The starting design was an antibody Fv modelled against the bacterial glycine cleavage system H protein. It sat on the target mainly through its heavy-chain loops. No effect described here was tested by experiment; all structures and outcomes are model-based predictions.

Target sequence: MAEYLYNKTHEYLARKDGEYTVGISEFAVQELGDITFVELPAAGSEFRRGEPFATVESVKAVSEVYAPVDMAIVSVNEELAEHPELLNEDPLGNGYFAVVRVMDQSQISDLISDEDYKAMDKSGN

Starting design: VH: EVQLVESGGGLVQPGGSLRLSCAASGFRFNNYAMNWVRQAPGKGLEWVSYITSLGRRIYYADSVKGRFTISRDNAKNSLYLQMNSLRAEDTAVYYCARGAGDIRGFRWFDHWGQGTLVTVSS VL: DIQLTQSPSSLSASVGDRVTITCQASQDIDDYLNWYQQKPGKAPKLLIYDADTLQTGVPSRFSGSGSGTDFTFTISSLQPEDIATYYCQQFDQPTLFTFGGGTKVEIK

Binder residues carry the prefix H: or L: for the heavy or light chain, and unprefixed residues belong to the target. Numbering runs sequentially along each chain.

In CDR-H1, H:N31 lay against G50 and P52. CDR-H2 faced acidic strands, where H:R56 formed a salt bridge with E39, H:R57 paired with E57, and H:S53 hydrogen-bonded to E64. In CDR-H3, H:I103 rested on H10, A28 and E31, and H:F106 made a backbone hydrogen bond with V62. From the light chain, L:F91 touched K60 and A61.

In round 1, H:N31W in CDR-H1 raised predicted affinity. The asparagine had hydrogen-bonded to the G50 backbone and touched P52, whereas the tryptophan lay across G50, E51 and P52. A broad ring against this loop was probably worth more than the hydrogen bond and the packing lost at H:S53, H:I103 and L:F91. This variant became the parent sequence, the running best on which further mutations were made.

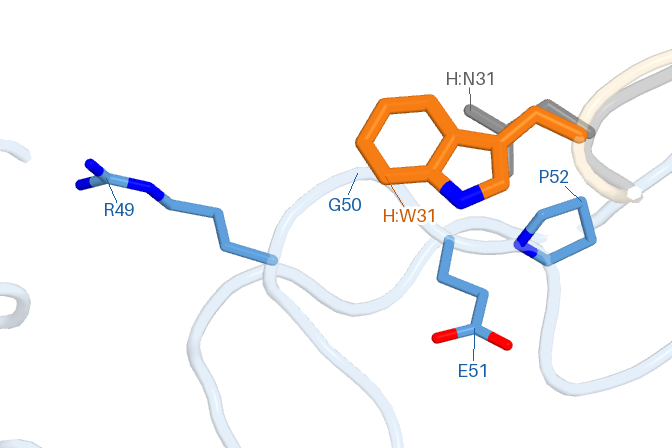
H:N31W beside G50, E51 and P52, with the old side chain gray, the new one orange and target residues blue. Here and below, any dashes link polar atoms that lie close in one sampled model; the text follows the consensus of the predictions, so the two can differ.

Round 2 tested H:R56V in CDR-H2, and predicted binding was essentially unchanged. In this parent the arginine only packed against E39; valine did the same and also reached F37. A positive charge therefore seemed dispensable here. The mutation was not kept.

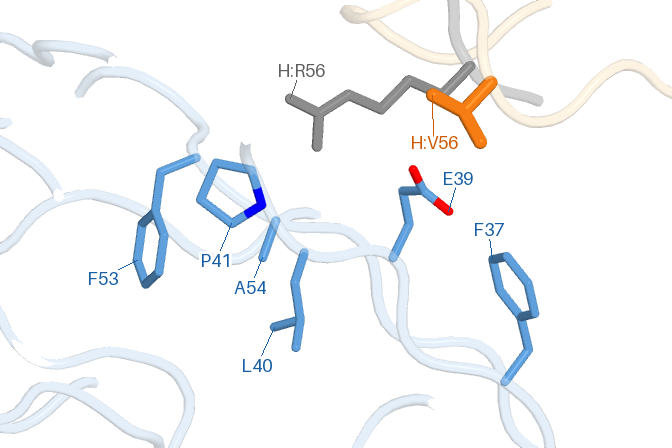
H:R56V with F37, E39 and neighboring target residues.

Round 3 combined H:L54K in CDR-H2 with H:D102S in CDR-H3, and the pair was favored by the calculation. The leucine had only grazed P52, but lysine formed a salt bridge with E51. Serine gave up the aspartate's backbone hydrogen bond to S63 and lay loosely near S63 and N125, while H:I103 and L:F91 regained their packing on E31 and A61. Both mutations made the binder more positive, which plausibly suited this acidic surface, although their contributions were not separated. Both entered the parent sequence.

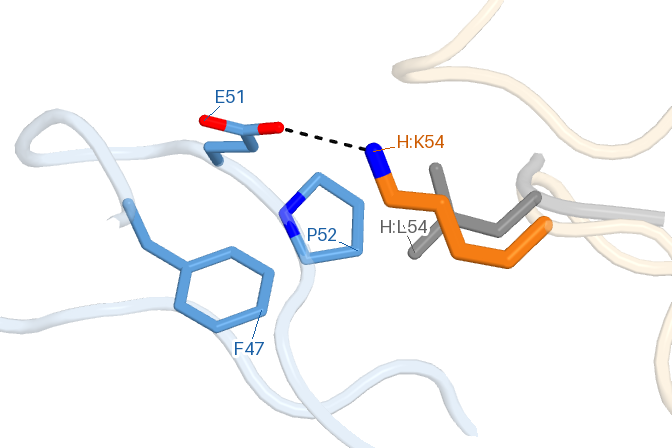
H:L54K near F47, E51 and P52.

In round 4, H:R56Y, H:Y59S and L:Y32T together scored far below the parent sequence. The variant could not be placed reliably on the target. In the parent, H:Y59 had hydrogen-bonded to E57 and covered V62, H:R56 had touched E39, and L:Y32 had made no stable contact. Serine was probably too short to replace H:Y59, but no single cause could be assigned. The set was discarded.

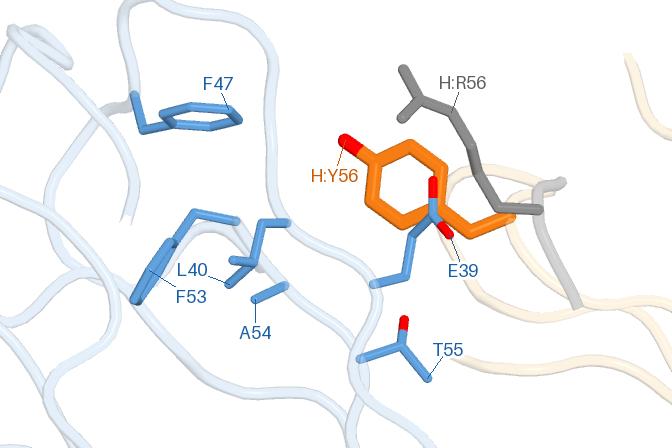
H:R56Y with target residues including E39, F53 and T55.

Round 5 introduced H:W31I, H:R104M and L:Y32W, and predicted affinity fell. The isoleucine touched F47, E51 and P52 but not G50, and the binder shifted. H:R28 now paired with E51 in place of H:K54, and H:S53 lost its hydrogen bonds to E64. In CDR-H3, methionine packed against H10, F27, A28 and E31 but could not reproduce the arginine's salt bridge with E31. Neither aromatic at L:32 engaged the target steadily. The lost polar contacts may have outweighed the new packing, and the parent was retained.

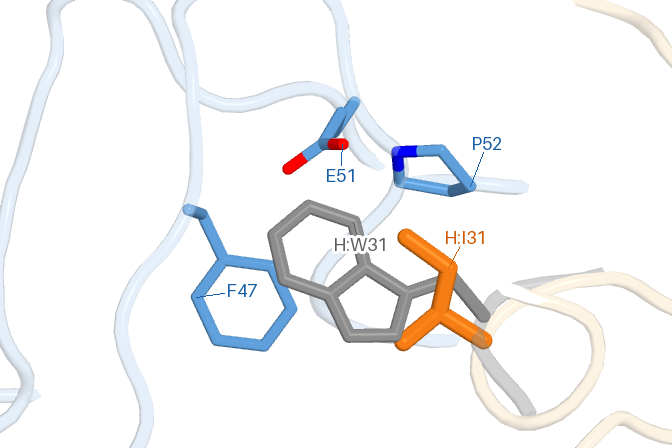
H:W31I near F47, E51 and P52, with the old binder superposed on the new pose.

The mutations of round 6, H:T52A, H:R56S and L:D28R, were disfavored by the calculation. H:T52 had lightly touched V62 and E64, and alanine kept only the contact with E64. The serine hydrogen-bonded to E39 and T55, L:Q93 gained contacts with A61, and L:28 stayed out of steady contact. These contacts did not readily explain the decline, and the mutations were dropped.

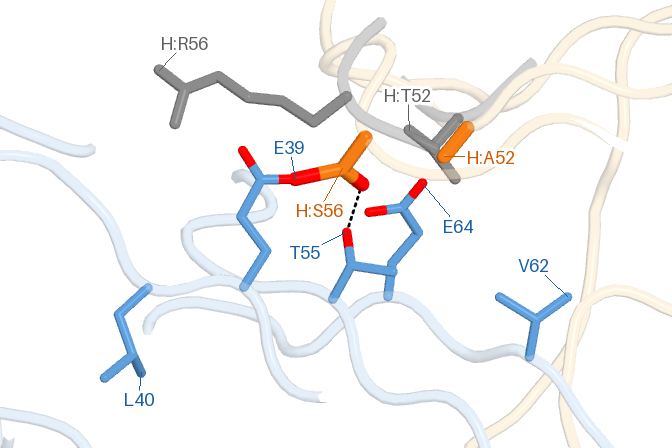
H:R56S and H:T52A with E39, T55, V62 and E64.

Round 7 placed L:F91W and L:L96P in CDR-L3, which reduced predicted binding. Tryptophan rested on A61 as phenylalanine had, and neither residue at L:96 made a lasting contact. L:Q93, however, lost its packing against K60. Proline's restricted backbone or the larger ring may have disturbed the loop. Neither was carried forward.

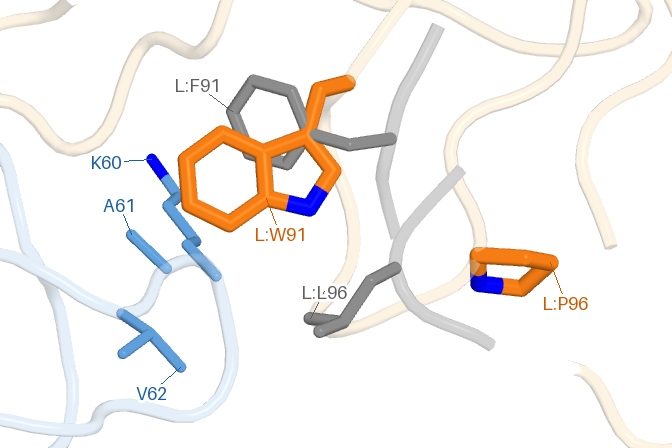
L:F91W and L:L96P beside K60, A61 and V62.

In round 8, H:F106D in CDR-H3 scored below the parent sequence and was not adopted. The backbone hydrogen bond to V62 disappeared, the aspartate made no steady contact, and H:I103 lost E31, although H:W31 and L:Q93 gained packing on R48 and A61. Because aspartate offers the same backbone groups as phenylalanine, the side chain presumably mattered through the position of the loop.

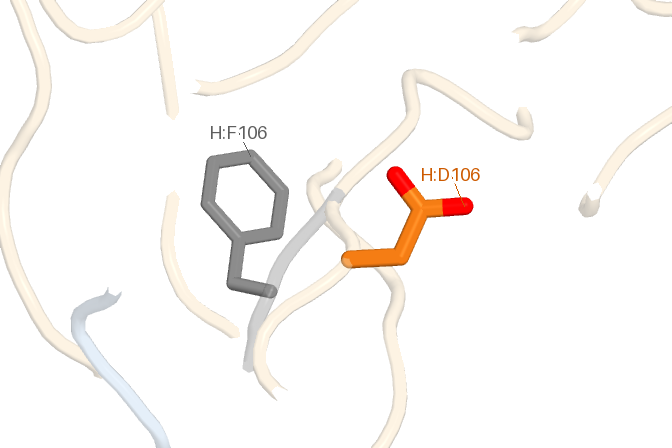
H:F106D, with the old binder superposed on the new pose and no target residue near enough to draw.

Round 9 tested H:W31K alone, and predicted affinity fell. Lysine touched F47 and P52 but left G50 and E51. The binder shifted much as in round 5, with H:R28 taking E51 from H:K54 and H:S53 releasing E64. As both replacements of the tryptophan were accompanied by this rearrangement, its ring appeared to help hold CDR-H2 in place. H:W31 was retained.

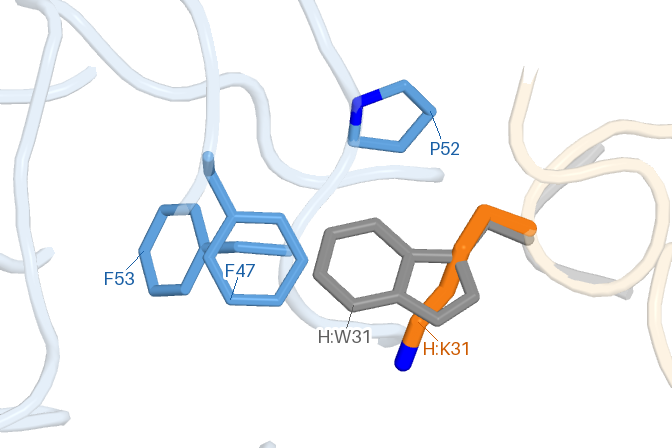
H:W31K near F47, P52 and F53, with the old binder superposed on the new pose.

In round 10, H:I103L and H:R104H were strongly disfavored by the calculation. Leucine still touched H10 and A28 and reached I24, but lost the isoleucine's packing on E31 and N125 and its backbone hydrogen bond to S63. Histidine, mostly uncharged at neutral pH, hydrogen-bonded to N125 and touched E31 without a salt bridge. L:Q93 also lost K60. This part of CDR-H3 seemed sensitive to shape, charge or both, and the parent was kept.

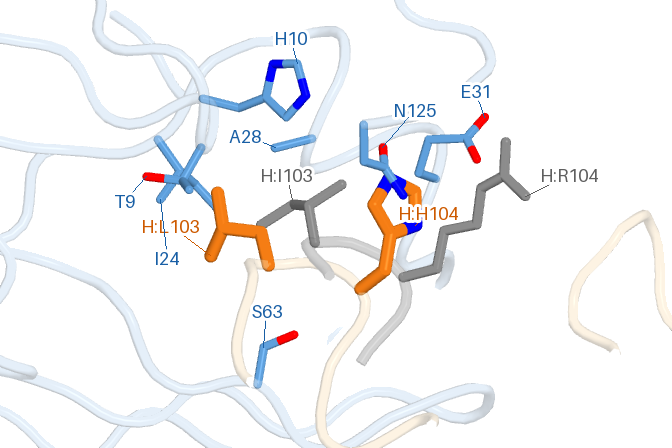
H:I103L and H:R104H among H10, I24, A28, E31, S63 and N125.

With H:Y50N, H:Y59K and L:Y32H in round 11, predicted binding was reduced. Lysine turned the hydrogen bond between H:Y59 and E57 into a salt bridge but no longer covered V62. Asparagine lost the light touch of H:Y50 on the same valine, and L:32 again made no stable contact. Uncovering this hydrophobic residue may have cost more than the charge pair returned. The set was rejected.

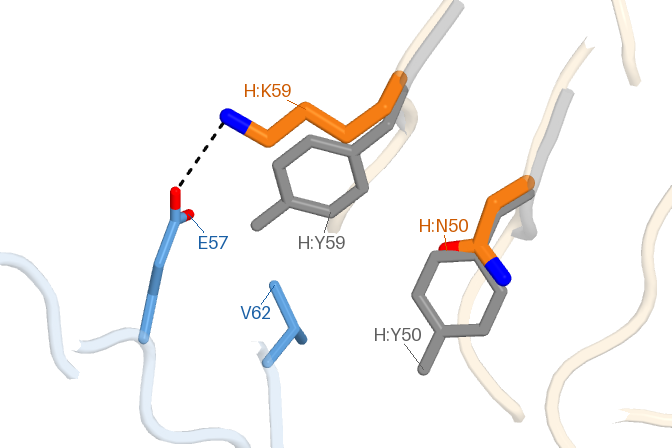
H:Y59K and H:Y50N with E57 and V62.

Round 12 paired H:T52S with H:I103R, and predicted affinity fell sharply. No dependable bound arrangement emerged. The threonine had only brushed V62 and E64, whereas the isoleucine had nestled among H10, A28, E31 and N125. A long, charged arginine may have fitted poorly there, although the serine could also have contributed. Both were discarded.

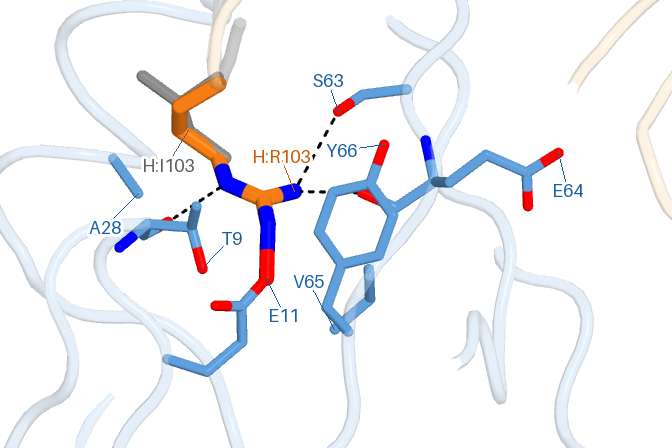
H:I103R with target residues including E11, A28, S63 and Y66.

In round 13, H:R56Q and H:S102R scored below the parent sequence. Glutamine preserved the packing on E39. The new arginine touched Y66, and its backbone hydrogen-bonded to S63, but H:I103 lost H10 and E31 and H:F106 lost its bond to V62. The bulk at H:102 may have displaced its neighbors in CDR-H3. The parent stayed as it was.

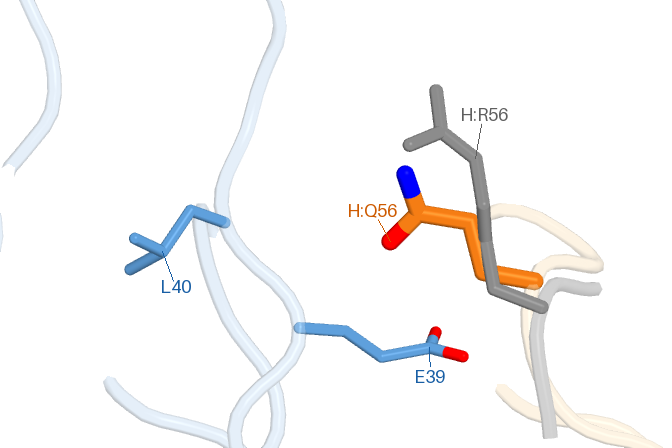
H:R56Q beside E39 and L40.

Round 14 introduced H:T52M alone in CDR-H2, which greatly reduced predicted binding. The calculation found no reliable placement for the variant. Threonine's slight contacts with V62 and E64 had given little sign of such sensitivity. Since variants carrying the smaller alanine or serine had also declined, albeit with other mutations, the site may have required threonine's compact, branched shape. H:T52 was retained.

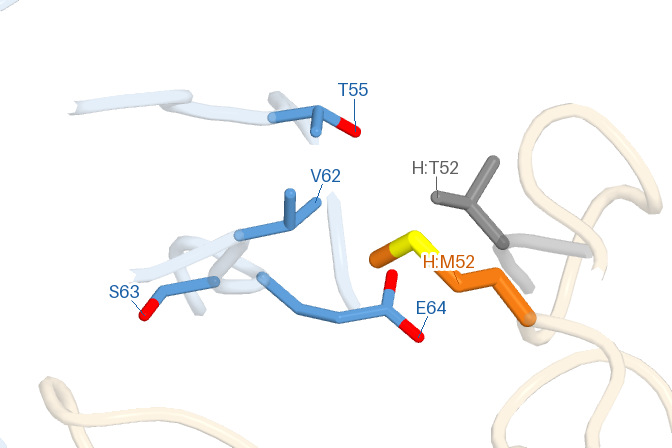
H:T52M near T55, V62, S63 and E64.

With H:R56K, L:F91Q and L:Q93R in round 15, predicted binding was improved. Lysine packed against E39 as arginine had. In CDR-L3, L:Q91 only grazed A61, and L:R93 lay more loosely against V59 and K60 than the glutamine it replaced. H:I103 also lost its packing on E31. The contacts thus did not account for the gain, though added positive charge near an acidic target may have helped. All three mutations entered the parent sequence.

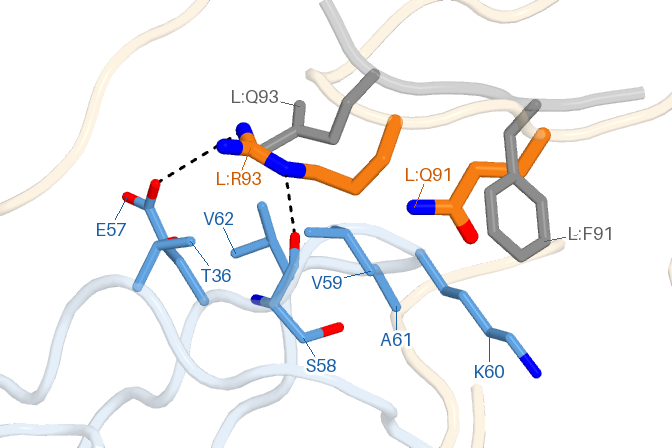
L:Q93R and L:F91Q with E57, V59, K60 and A61.

Round 16 applied H:F106D to this new parent, and predicted affinity was about the same. The backbone hydrogen bond to V62 was again lost, along with packing on E64, while H:I103 gained a contact with I24. The penalty seen in round 8 therefore appeared to depend on the surrounding sequence. The mutation was not kept.

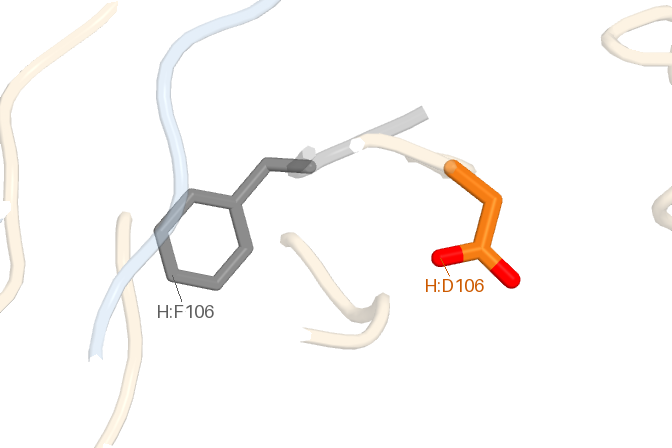
H:F106D, with the old binder superposed on the new pose and no target residue within drawing range.

The best design was that of round 15, carrying H:N31W, H:L54K, H:R56K, H:D102S, L:F91Q and L:Q93R. Its predicted binding was greatly improved over the start, with moderate confidence in the modelled interface.

Final design: VH: EVQLVESGGGLVQPGGSLRLSCAASGFRFNWYAMNWVRQAPGKGLEWVSYITSKGKRIYYADSVKGRFTISRDNAKNSLYLQMNSLRAEDTAVYYCARGAGSIRGFRWFDHWGQGTLVTVSS VL: DIQLTQSPSSLSASVGDRVTITCQASQDIDDYLNWYQQKPGKAPKLLIYDADTLQTGVPSRFSGSGSGTDFTFTISSLQPEDIATYYCQQQDRPTLFTFGGGTKVEIK

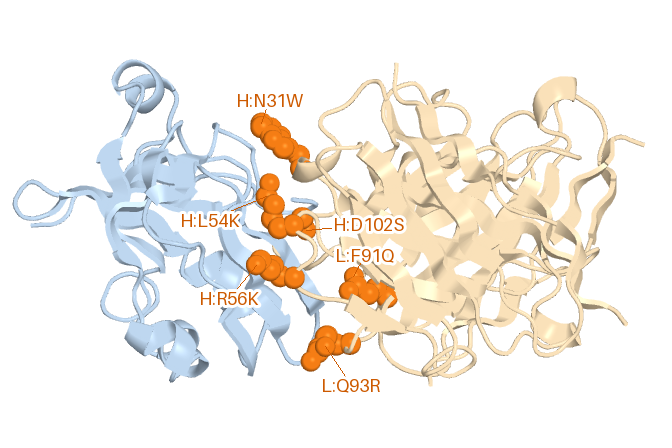
The final complex, with the target pale blue, the binder pale orange and side chains that differ from the start as orange spheres.

Overall, the predictions favored a binder that met this target's acidic residues with well-placed basic groups and covered the nonpolar patches between them. Tryptophan at H:31, lying over G50, E51 and P52, outperformed asparagine and lysine. H:K54, H:R57 and H:R104 paired with E51, E57 and E31, while L:D30 paired with the basic K60. H:S53 supplied a small hydrogen-bonding group for E64, and H:Y59 both bonded to E57 and covered V62. The predictions also favored keeping threonine at H:52 and, on evidence from combined mutations, isoleucine at H:103 against H10 and A28 and a small residue at H:102.

Position H:56 tolerated valine, L:91 did not need an aromatic ring in the best design, and the value of H:F106 varied with context. Positive charge alone was not enough, as the variants with lysine at H:31 or H:59 or arginine at H:102 or H:103 all declined. The changes the predictions most strongly argued against were methionine at H:52 and the combinations that replaced H:I103 or shortened H:Y59 to serine.